Side-chain replacements in a nanobody against a bacterial TfoX domain

The target was a bacterial TfoX N-terminal domain-containing protein: MADFEILFNSITNKLSSENENVEAGKMMSSPGITYKGKVFSFYYNDKMVFRLGREFDIEKTGVSEFELLNPFKNKPPMKDWFVVSGMYQSKWEMLALQALNKMQIKLDASK

The starting design was a nanobody of 112 residues: EVQLVESGGGLVQAGGSLRLSCVASGITLFDYANAWYRQPPGNERDWVATIDETETDYADSVKGRFTVSRDNAKNTLYLQMNSLEPEDTATYYCWDMKNDIWGQGTLVTVSS

Predicted structure:
Amino acid sequence: MADFEILFNSITNKLSSENENVEAGKMMSSPGITYKGKVFSFYYNDKMVFRLGREFDIEKTGVSEFELLNPFKNKPPMKDWFVVSGMYQSKWEMLALQALNKMQIKLDASK
Amino acid sequence: EVQLVESGGGLVQAGGSLRLSCVASGITLFDYANAWYRQPPGNERDWVATIDETETDYADSVKGRFTVSRDNAKNTLYLQMNSLEPEDTATYYCWDMKNDIWGQGTLVTVSS
């Protein structure tokens, strides 16, 4: 049975080796993945979190159960960060690539 | 080092206004969410307002009276507080999502 953190690390290594300017990083105290220093995904408590944007339709990827990131007490969740459990571990790499692509468009377009 | 420093608190009469500032050093505020929280005397820390790249959001108790903003050039988070009420008395803290750090707080006292 695969360790979800091992899978996350494997995804990080693959993305960083295959894509320029992608490196391991941190979000809060959690291991994360960056593009040009900006976090687009991170690992937390057997889940993977993706900065996919508020307009992203995650259900079209085959993920039918997910949460929005909520690091706050007594506040509605953030709308642009999607939390996907290890139940959907087969989707994690694809979602990470989607988040990477969105970050590439955002940061490279500002040049 | 990474640091958040709040200022602008003080004593103000009900109906008055204050502007709080939170200056960041060692980090950049505008890439992720930032928030204001407050802790009334003897109570838990409560969320007040959040700002990110696309929107602002407010607790119901402060909507229409408080405005959160950021000045990226000054690396500073602001909270404009208008129509202050005695119930707004609290220590106000800024928070940075990326680094999960808090400032030291600035005390706001609203007298009737």

All structures and binding effects described here were computed, and none was measured. Numbering is sequential along each chain and follows no antibody scheme.

The binder's CDR1 loop lay against target Met27, Lys38 and Val39, while CDR2 offered glutamates to target Arg51, Arg54, Lys79 and Lys106. CDR3 covered target Met27, Met28, Met78 and Trp81 and, together with the framework, met the target loop from Pro71 to Pro76. Each variant was compared with its parent sequence, the best design up to that point.

1. Phenylalanine in place of Tyr32, aspartate in place of Glu53, serine in place of Glu55 and threonine in place of Lys98 signalled a large loss of predicted affinity. No reliable binding arrangement emerged. Binder Tyr32 had hydrogen-bonded to the backbone of target Val39, which the phenylalanine ring cannot do. The shorter residues at 53 and 55 may also have weakened the pairing with the target's positive charges.

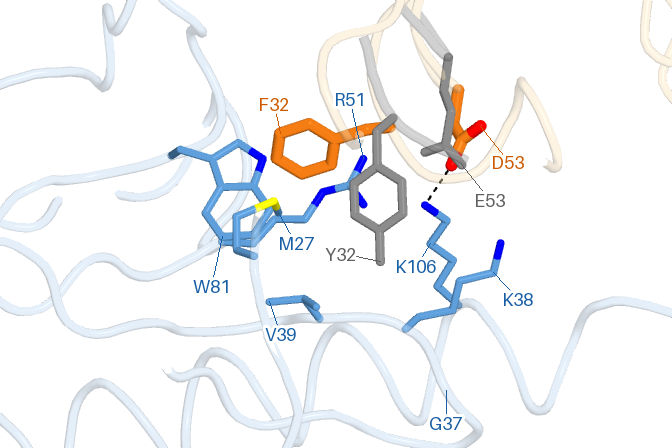
Phe32 and Asp53 replace Tyr32 and Glu53 near target Val39, Arg51 and Lys106, with old side chains gray, new ones orange and target residues blue. Only one of the repeated predictions is pictured each time, with dashes for its possible hydrogen bonds; the text goes by what most predictions agree on, which may be fewer bonds.

2. The binder bearing valine in place of Thr50 was predicted to outperform its parent. In CDR2, threonine had rested against target Lys75, whereas valine also reached Phe72. Exchanging a hydroxyl for a methyl probably suited this aromatic neighbor with little change in size. This variant became the parent sequence.

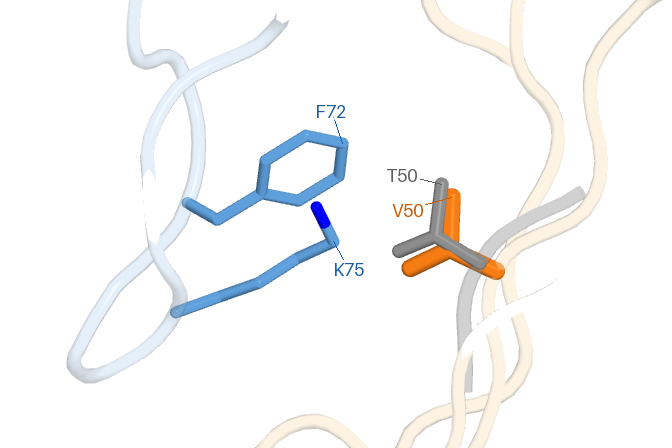
Valine replaces Thr50 beside target Phe72 and Lys75.

3. With tryptophan in place of Val50, aspartate in place of Thr54, asparagine in place of Glu55 and lysine in place of Met97, predicted affinity was greatly diminished. The complex could not be modelled with confidence. Binder Met97 had nestled among target Met27, Met78 and Trp81, where a charge would probably be costly, although crowding at 50 or loss of the charge at 55 could also have contributed.

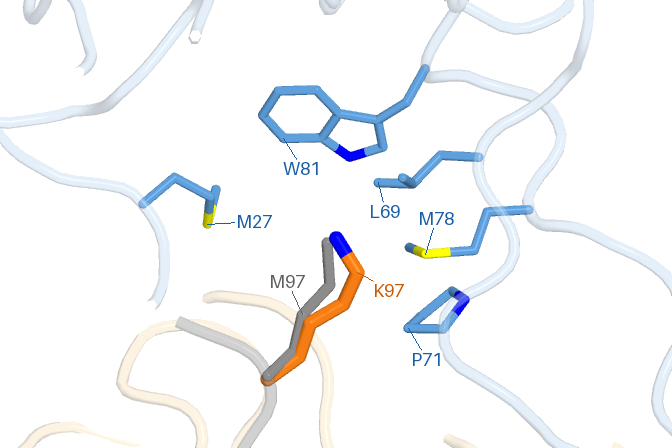
Lysine replaces Met97 near target Met27, Met78 and Trp81, with the variant laid onto the earlier design's pose.

4. Consider serine in place of Asp31 and isoleucine in place of Val50. Predicted affinity was lowered. Serine still touched target Lys38 but lost the salt bridge to it and the backbone hydrogen bond involving target Arg51. Isoleucine left target Phe72 and only grazed Lys75 and Met78. Binder Glu44 also lost its pairing with target Lys73, and new packing by binder Glu55 and Trp102 apparently did not compensate.

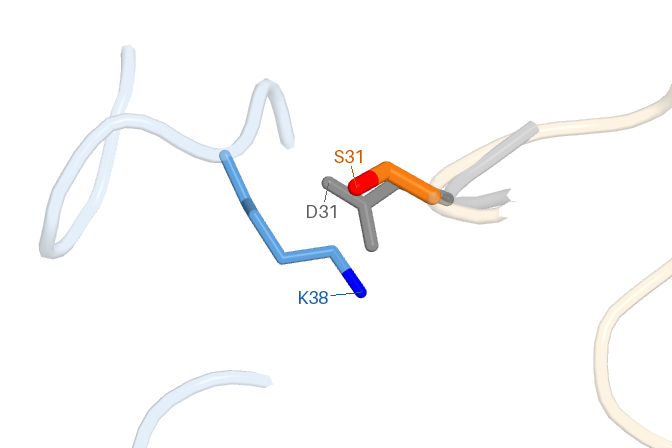
Serine replaces Asp31 next to target Lys38.

5. With glutamate in place of Asp57 and asparagine in place of Lys98, modelled binding got better. Glutamate kept the salt bridge to target Lys75. Asparagine retained packing on target Met27 and the backbone pairing with Met28 but gave up Lys26 and Val39, while binder Trp47 gained contact with target Asn74. These contacts did not clearly explain the gain. Both replacements entered the parent sequence.

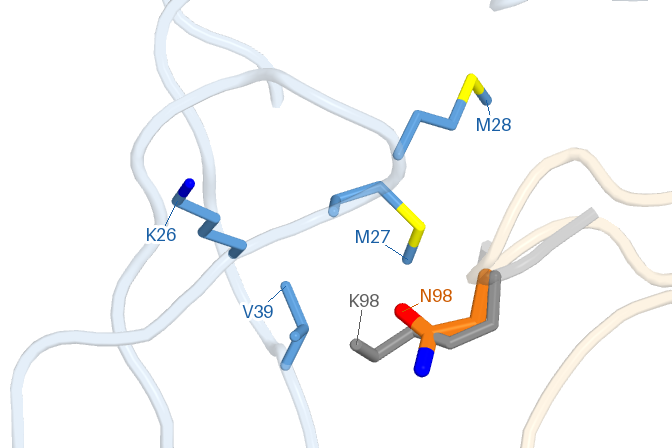
Asparagine replaces Lys98 near target Lys26, Met27, Met28 and Val39.

6. Tyrosine in place of Glu55 and leucine in place of Trp95 pointed to a steep fall in predicted affinity. The binder had no dependable placement. Its Glu55 had paired with target Arg54, and its Trp95 had lain against target Pro71 and Phe72. Losing either the charge or the broad ring could have been responsible.

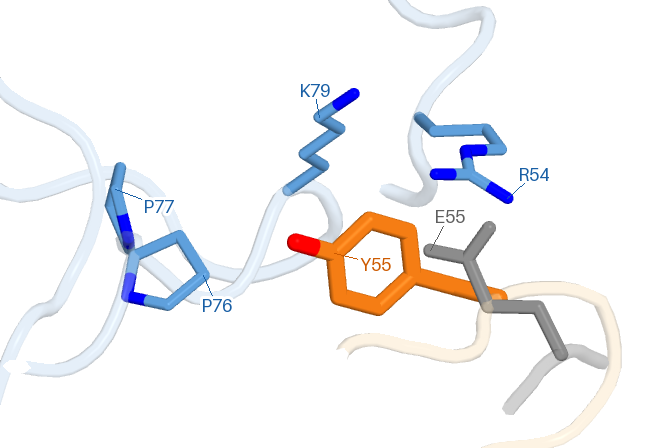
Tyrosine replaces Glu55 near target Arg54 and Lys79.

7. The variant bearing tryptophan in place of each of Val50, Glu53 and Glu55, plus aspartate in place of Glu57, was predicted to fall far below its parent. No convincing complex was found. The glutamates at 53 and 55 had engaged target Arg51, Lys106 and Arg54, so the rings plausibly crowded CDR2 while stripping away complementary charge.

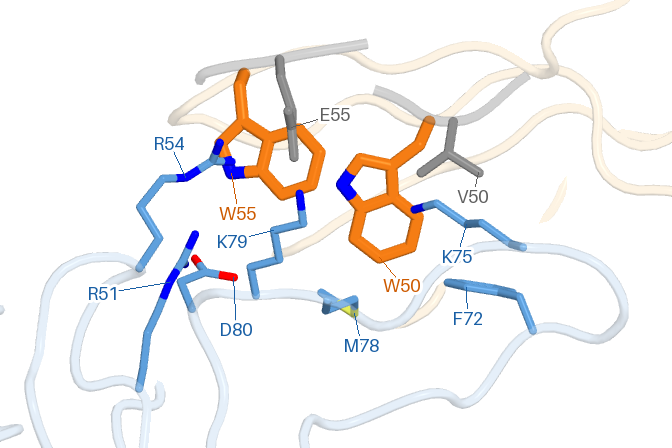
Tryptophans replace Val50 and Glu55 near target Arg54, Phe72 and Lys75.

8. With serine in place of Asp31, phenylalanine in place of Tyr32, glycine in place of Ala33 and leucine in place of Asn98, computed affinity was much reduced. The binder's position became uncertain. The CDR1 replacements removed the charge facing target Lys38 and the hydroxyl near Val39, and glycine may have loosened the loop. Their effects could not be separated from that of leucine.

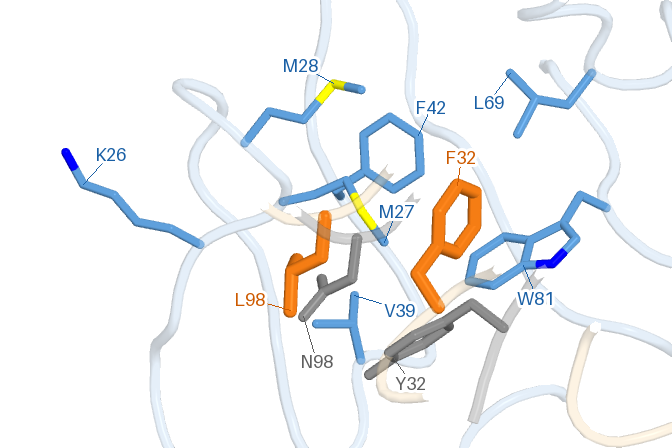
Phe32 and Leu98 replace Tyr32 and Asn98 near target Met27, Met28, Val39 and Trp81.

9. Consider glutamine in place of Asp52. Affinity was predicted to decline. The aspartate had sat near the like charge of target Asp80, whereas glutamine hydrogen-bonded to Asp80 and Trp81. This attractive local chemistry did not explain the result, though binder Met97 lost contact with target Met28, perhaps an offsetting cost.

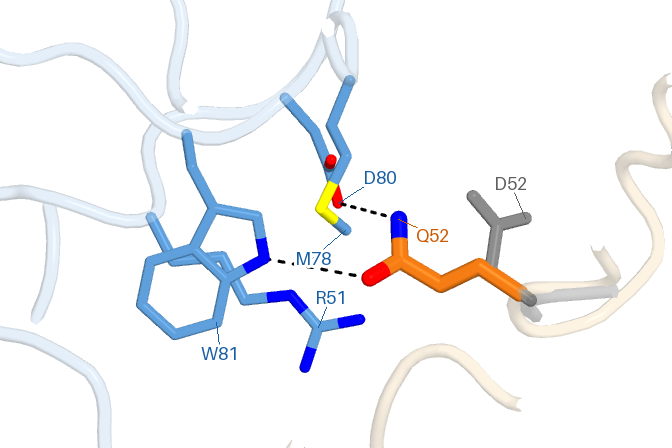
Glutamine replaces Asp52 beside target Asp80 and Trp81.

10. With tyrosine in place of each of Phe30, Asp31 and Asn99, and glutamine in place of Asp52, predicted binding improved. Binder Tyr31 gave up the salt bridge to target Lys38 but packed against both Lys38 and Leu107, keeping the backbone hydrogen bond involving Arg51. Binder Gln52 again bonded to target Asp80 and Trp81, while Tyr30 and Tyr99 made no lasting contact. Since glutamine alone had been unfavorable, the added packing at 31 was a plausible but unproven source of the gain. All four replacements entered the parent sequence.

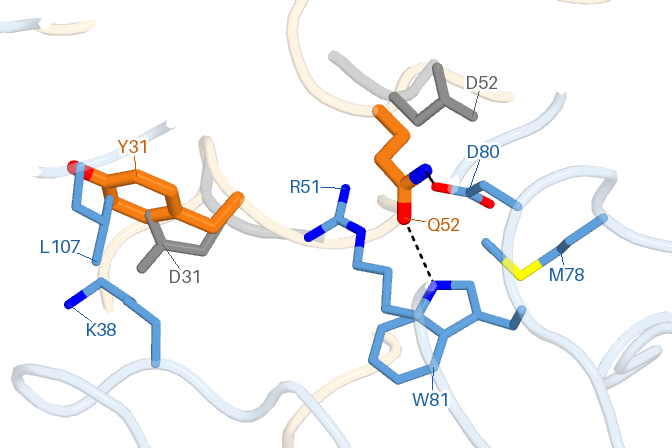
Tyr31 and Gln52 replace aspartates near target Lys38, Leu107, Asp80 and Trp81.

11. Tyrosine in place of Gln52 and histidine in place of Met97 indicated a severe loss of predicted affinity. No trustworthy pose remained. Tyrosine may have been too bulky to reproduce the hydrogen bonds to target Asp80 and Trp81, and rigid, polar histidine may have fitted poorly among target Met27, Met28, Met78 and Trp81.

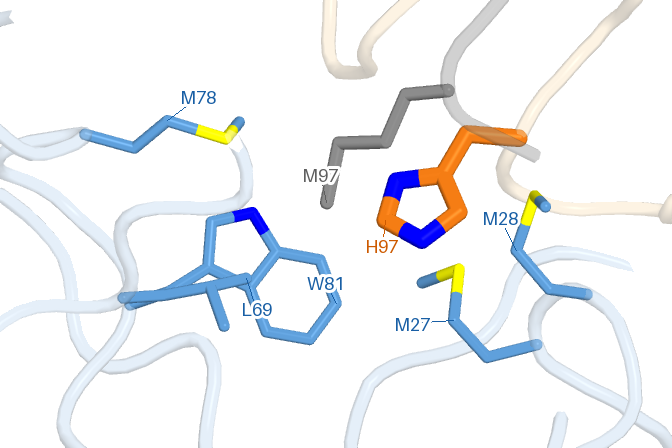
Histidine replaces Met97 among target Met27, Met28, Met78 and Trp81.

12. The binder bearing aspartate in place of both Tyr32 and Asn98 greatly underperformed its parent in the prediction. Its Asp32 formed a salt bridge with target Lys38 and its Asp98 with Arg51, but the former contacts of these positions with target Met27, Met28, Val39 and Trp81 disappeared. Binder Tyr31 left target Lys38 and gained Lys106, and binder Gln52 lost its bond to target Trp81. The interface appeared to have shifted, with the new ion pairs a poor substitute for nonpolar packing.

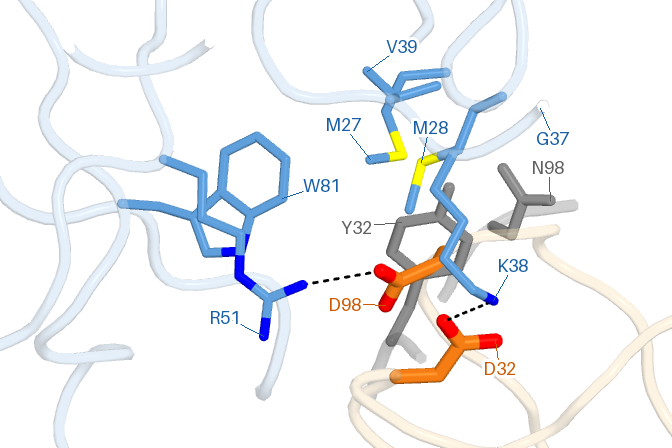
Aspartates replace Tyr32 and Asn98 near target Met27, Lys38, Val39 and Arg51.

13. With arginine in place of Tyr31 and leucine in place of Tyr32, predicted affinity dropped sharply. The model settled on no credible complex. Arginine would have brought positive charge close to target Lys38 and Arg51, and leucine lacked both the ring that had met target Met27 and Trp81 and a hydroxyl for the Val39 backbone.

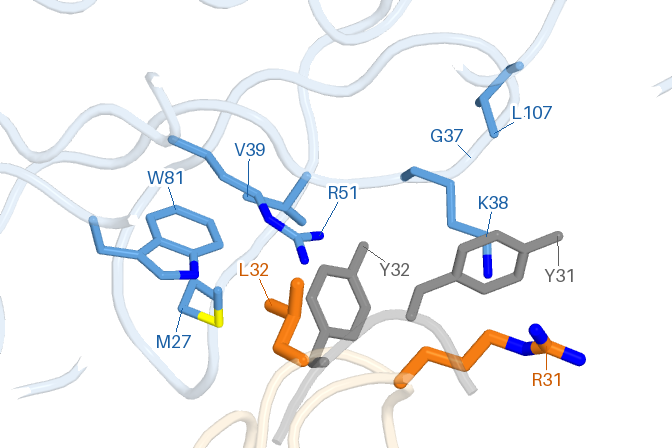
Arg31 and Leu32 replace tyrosines near target Met27, Lys38, Val39 and Arg51.

14. Consider isoleucine in place of Glu57 and methionine in place of Asn98. Computed affinity was far lower, and the binding mode was unresolved. Isoleucine could not preserve the salt bridge to target Lys75. The hydrogen bond from binder position 98 to target Met28 had used only backbone atoms, so any harm from methionine was harder to explain.

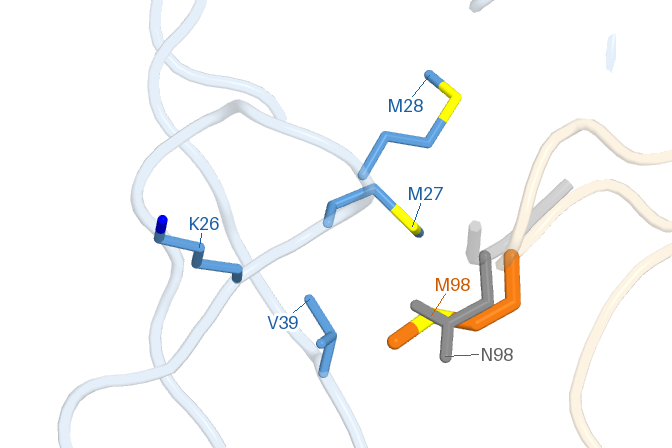
Methionine replaces Asn98 near target Met27 and Met28.

15. With lysine in place of Tyr32, tyrosine in place of Gln52, glutamine in place of Glu53 and isoleucine in place of Asn98, modelled binding got much worse. The binder could not be placed reliably. Lysine put a charge where a ring had covered target Met27, Val39 and Trp81, and glutamine removed the charge paired with target Arg51 and Lys106. Any of the four replacements might have contributed.

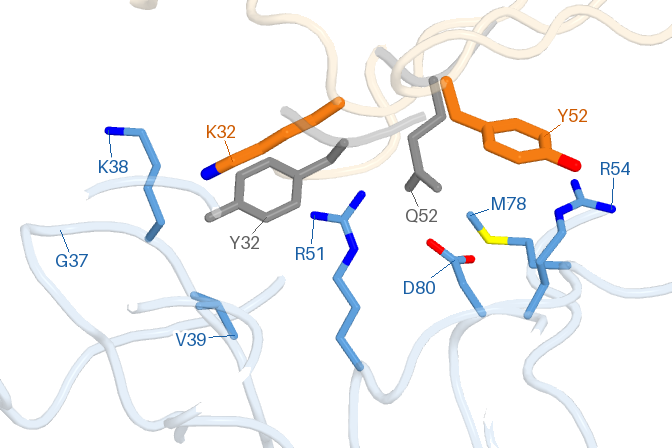
Lys32 and Tyr52 replace Tyr32 and Gln52 near target Lys38, Val39 and Asp80, with the variant laid onto the earlier design's pose.

16. Leucine in place of Tyr31 and asparagine in place of Glu53 signalled a heavy loss of predicted affinity. No well-defined complex resulted. Leucine may have been too short to span target Lys38 and Leu107, and neutral asparagine could not sustain the salt bridges to target Arg51 and Lys106.

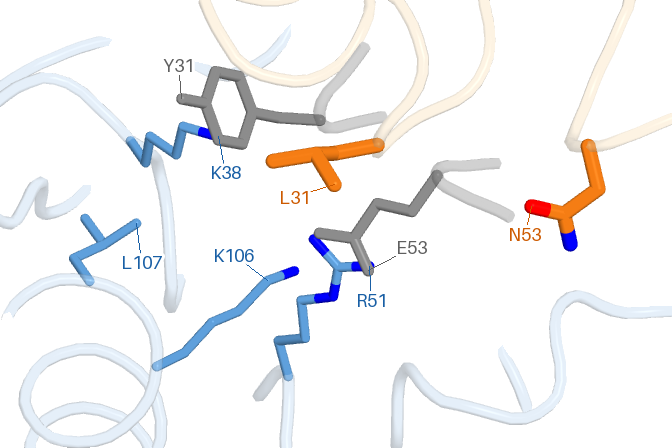
Leu31 and Asn53 replace Tyr31 and Glu53 near target Lys38, Arg51, Lys106 and Leu107.

The best design overall was variant 10, which carried Tyr30, Tyr31, Val50, Gln52, Glu57, Asn98 and Tyr99. It was predicted to bind far better than the starting design, through a confidently modelled interface.

Its sequence was: EVQLVESGGGLVQAGGSLRLSCVASGITLYYYANAWYRQPPGNERDWVAVIQETETEYADSVKGRFTVSRDNAKNTLYLQMNSLEPEDTATYYCWDMNYDIWGQGTLVTVSS

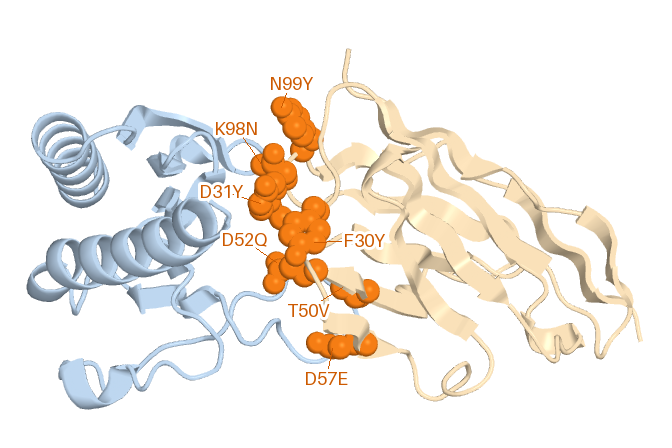
The final complex shows the target in pale blue, the binder in pale orange and the side chains that differ from the start as orange spheres.

The predictions favored a nonpolar core bordered by acidic side chains. In the core, binder Tyr32 and Met97 covered the target's methionine-rich surface and Trp81, with Tyr32 also bonding to the target Val39 backbone. Binder Trp95 and a compact Val50 met target Phe72, and Tyr31 spanned target Lys38 and Leu107. Around them, binder glutamates at 44, 53, 55 and 57 paired respectively with target Lys73, Arg51 and Lys106, Arg54, and Lys75. Binder Asn98 preserved the backbone pairing with target Met28, while Gln52 was favored only in combination.

The predictions disfavored variants that put charge at 32 or 97, enlarged 50, removed the ring at 32 or 95, or neutralized the CDR2 glutamates. Those replacements always came with others, so their individual costs remained inferences. New hydrogen bonds or salt bridges did not by themselves ensure better predicted binding when existing packing was lost.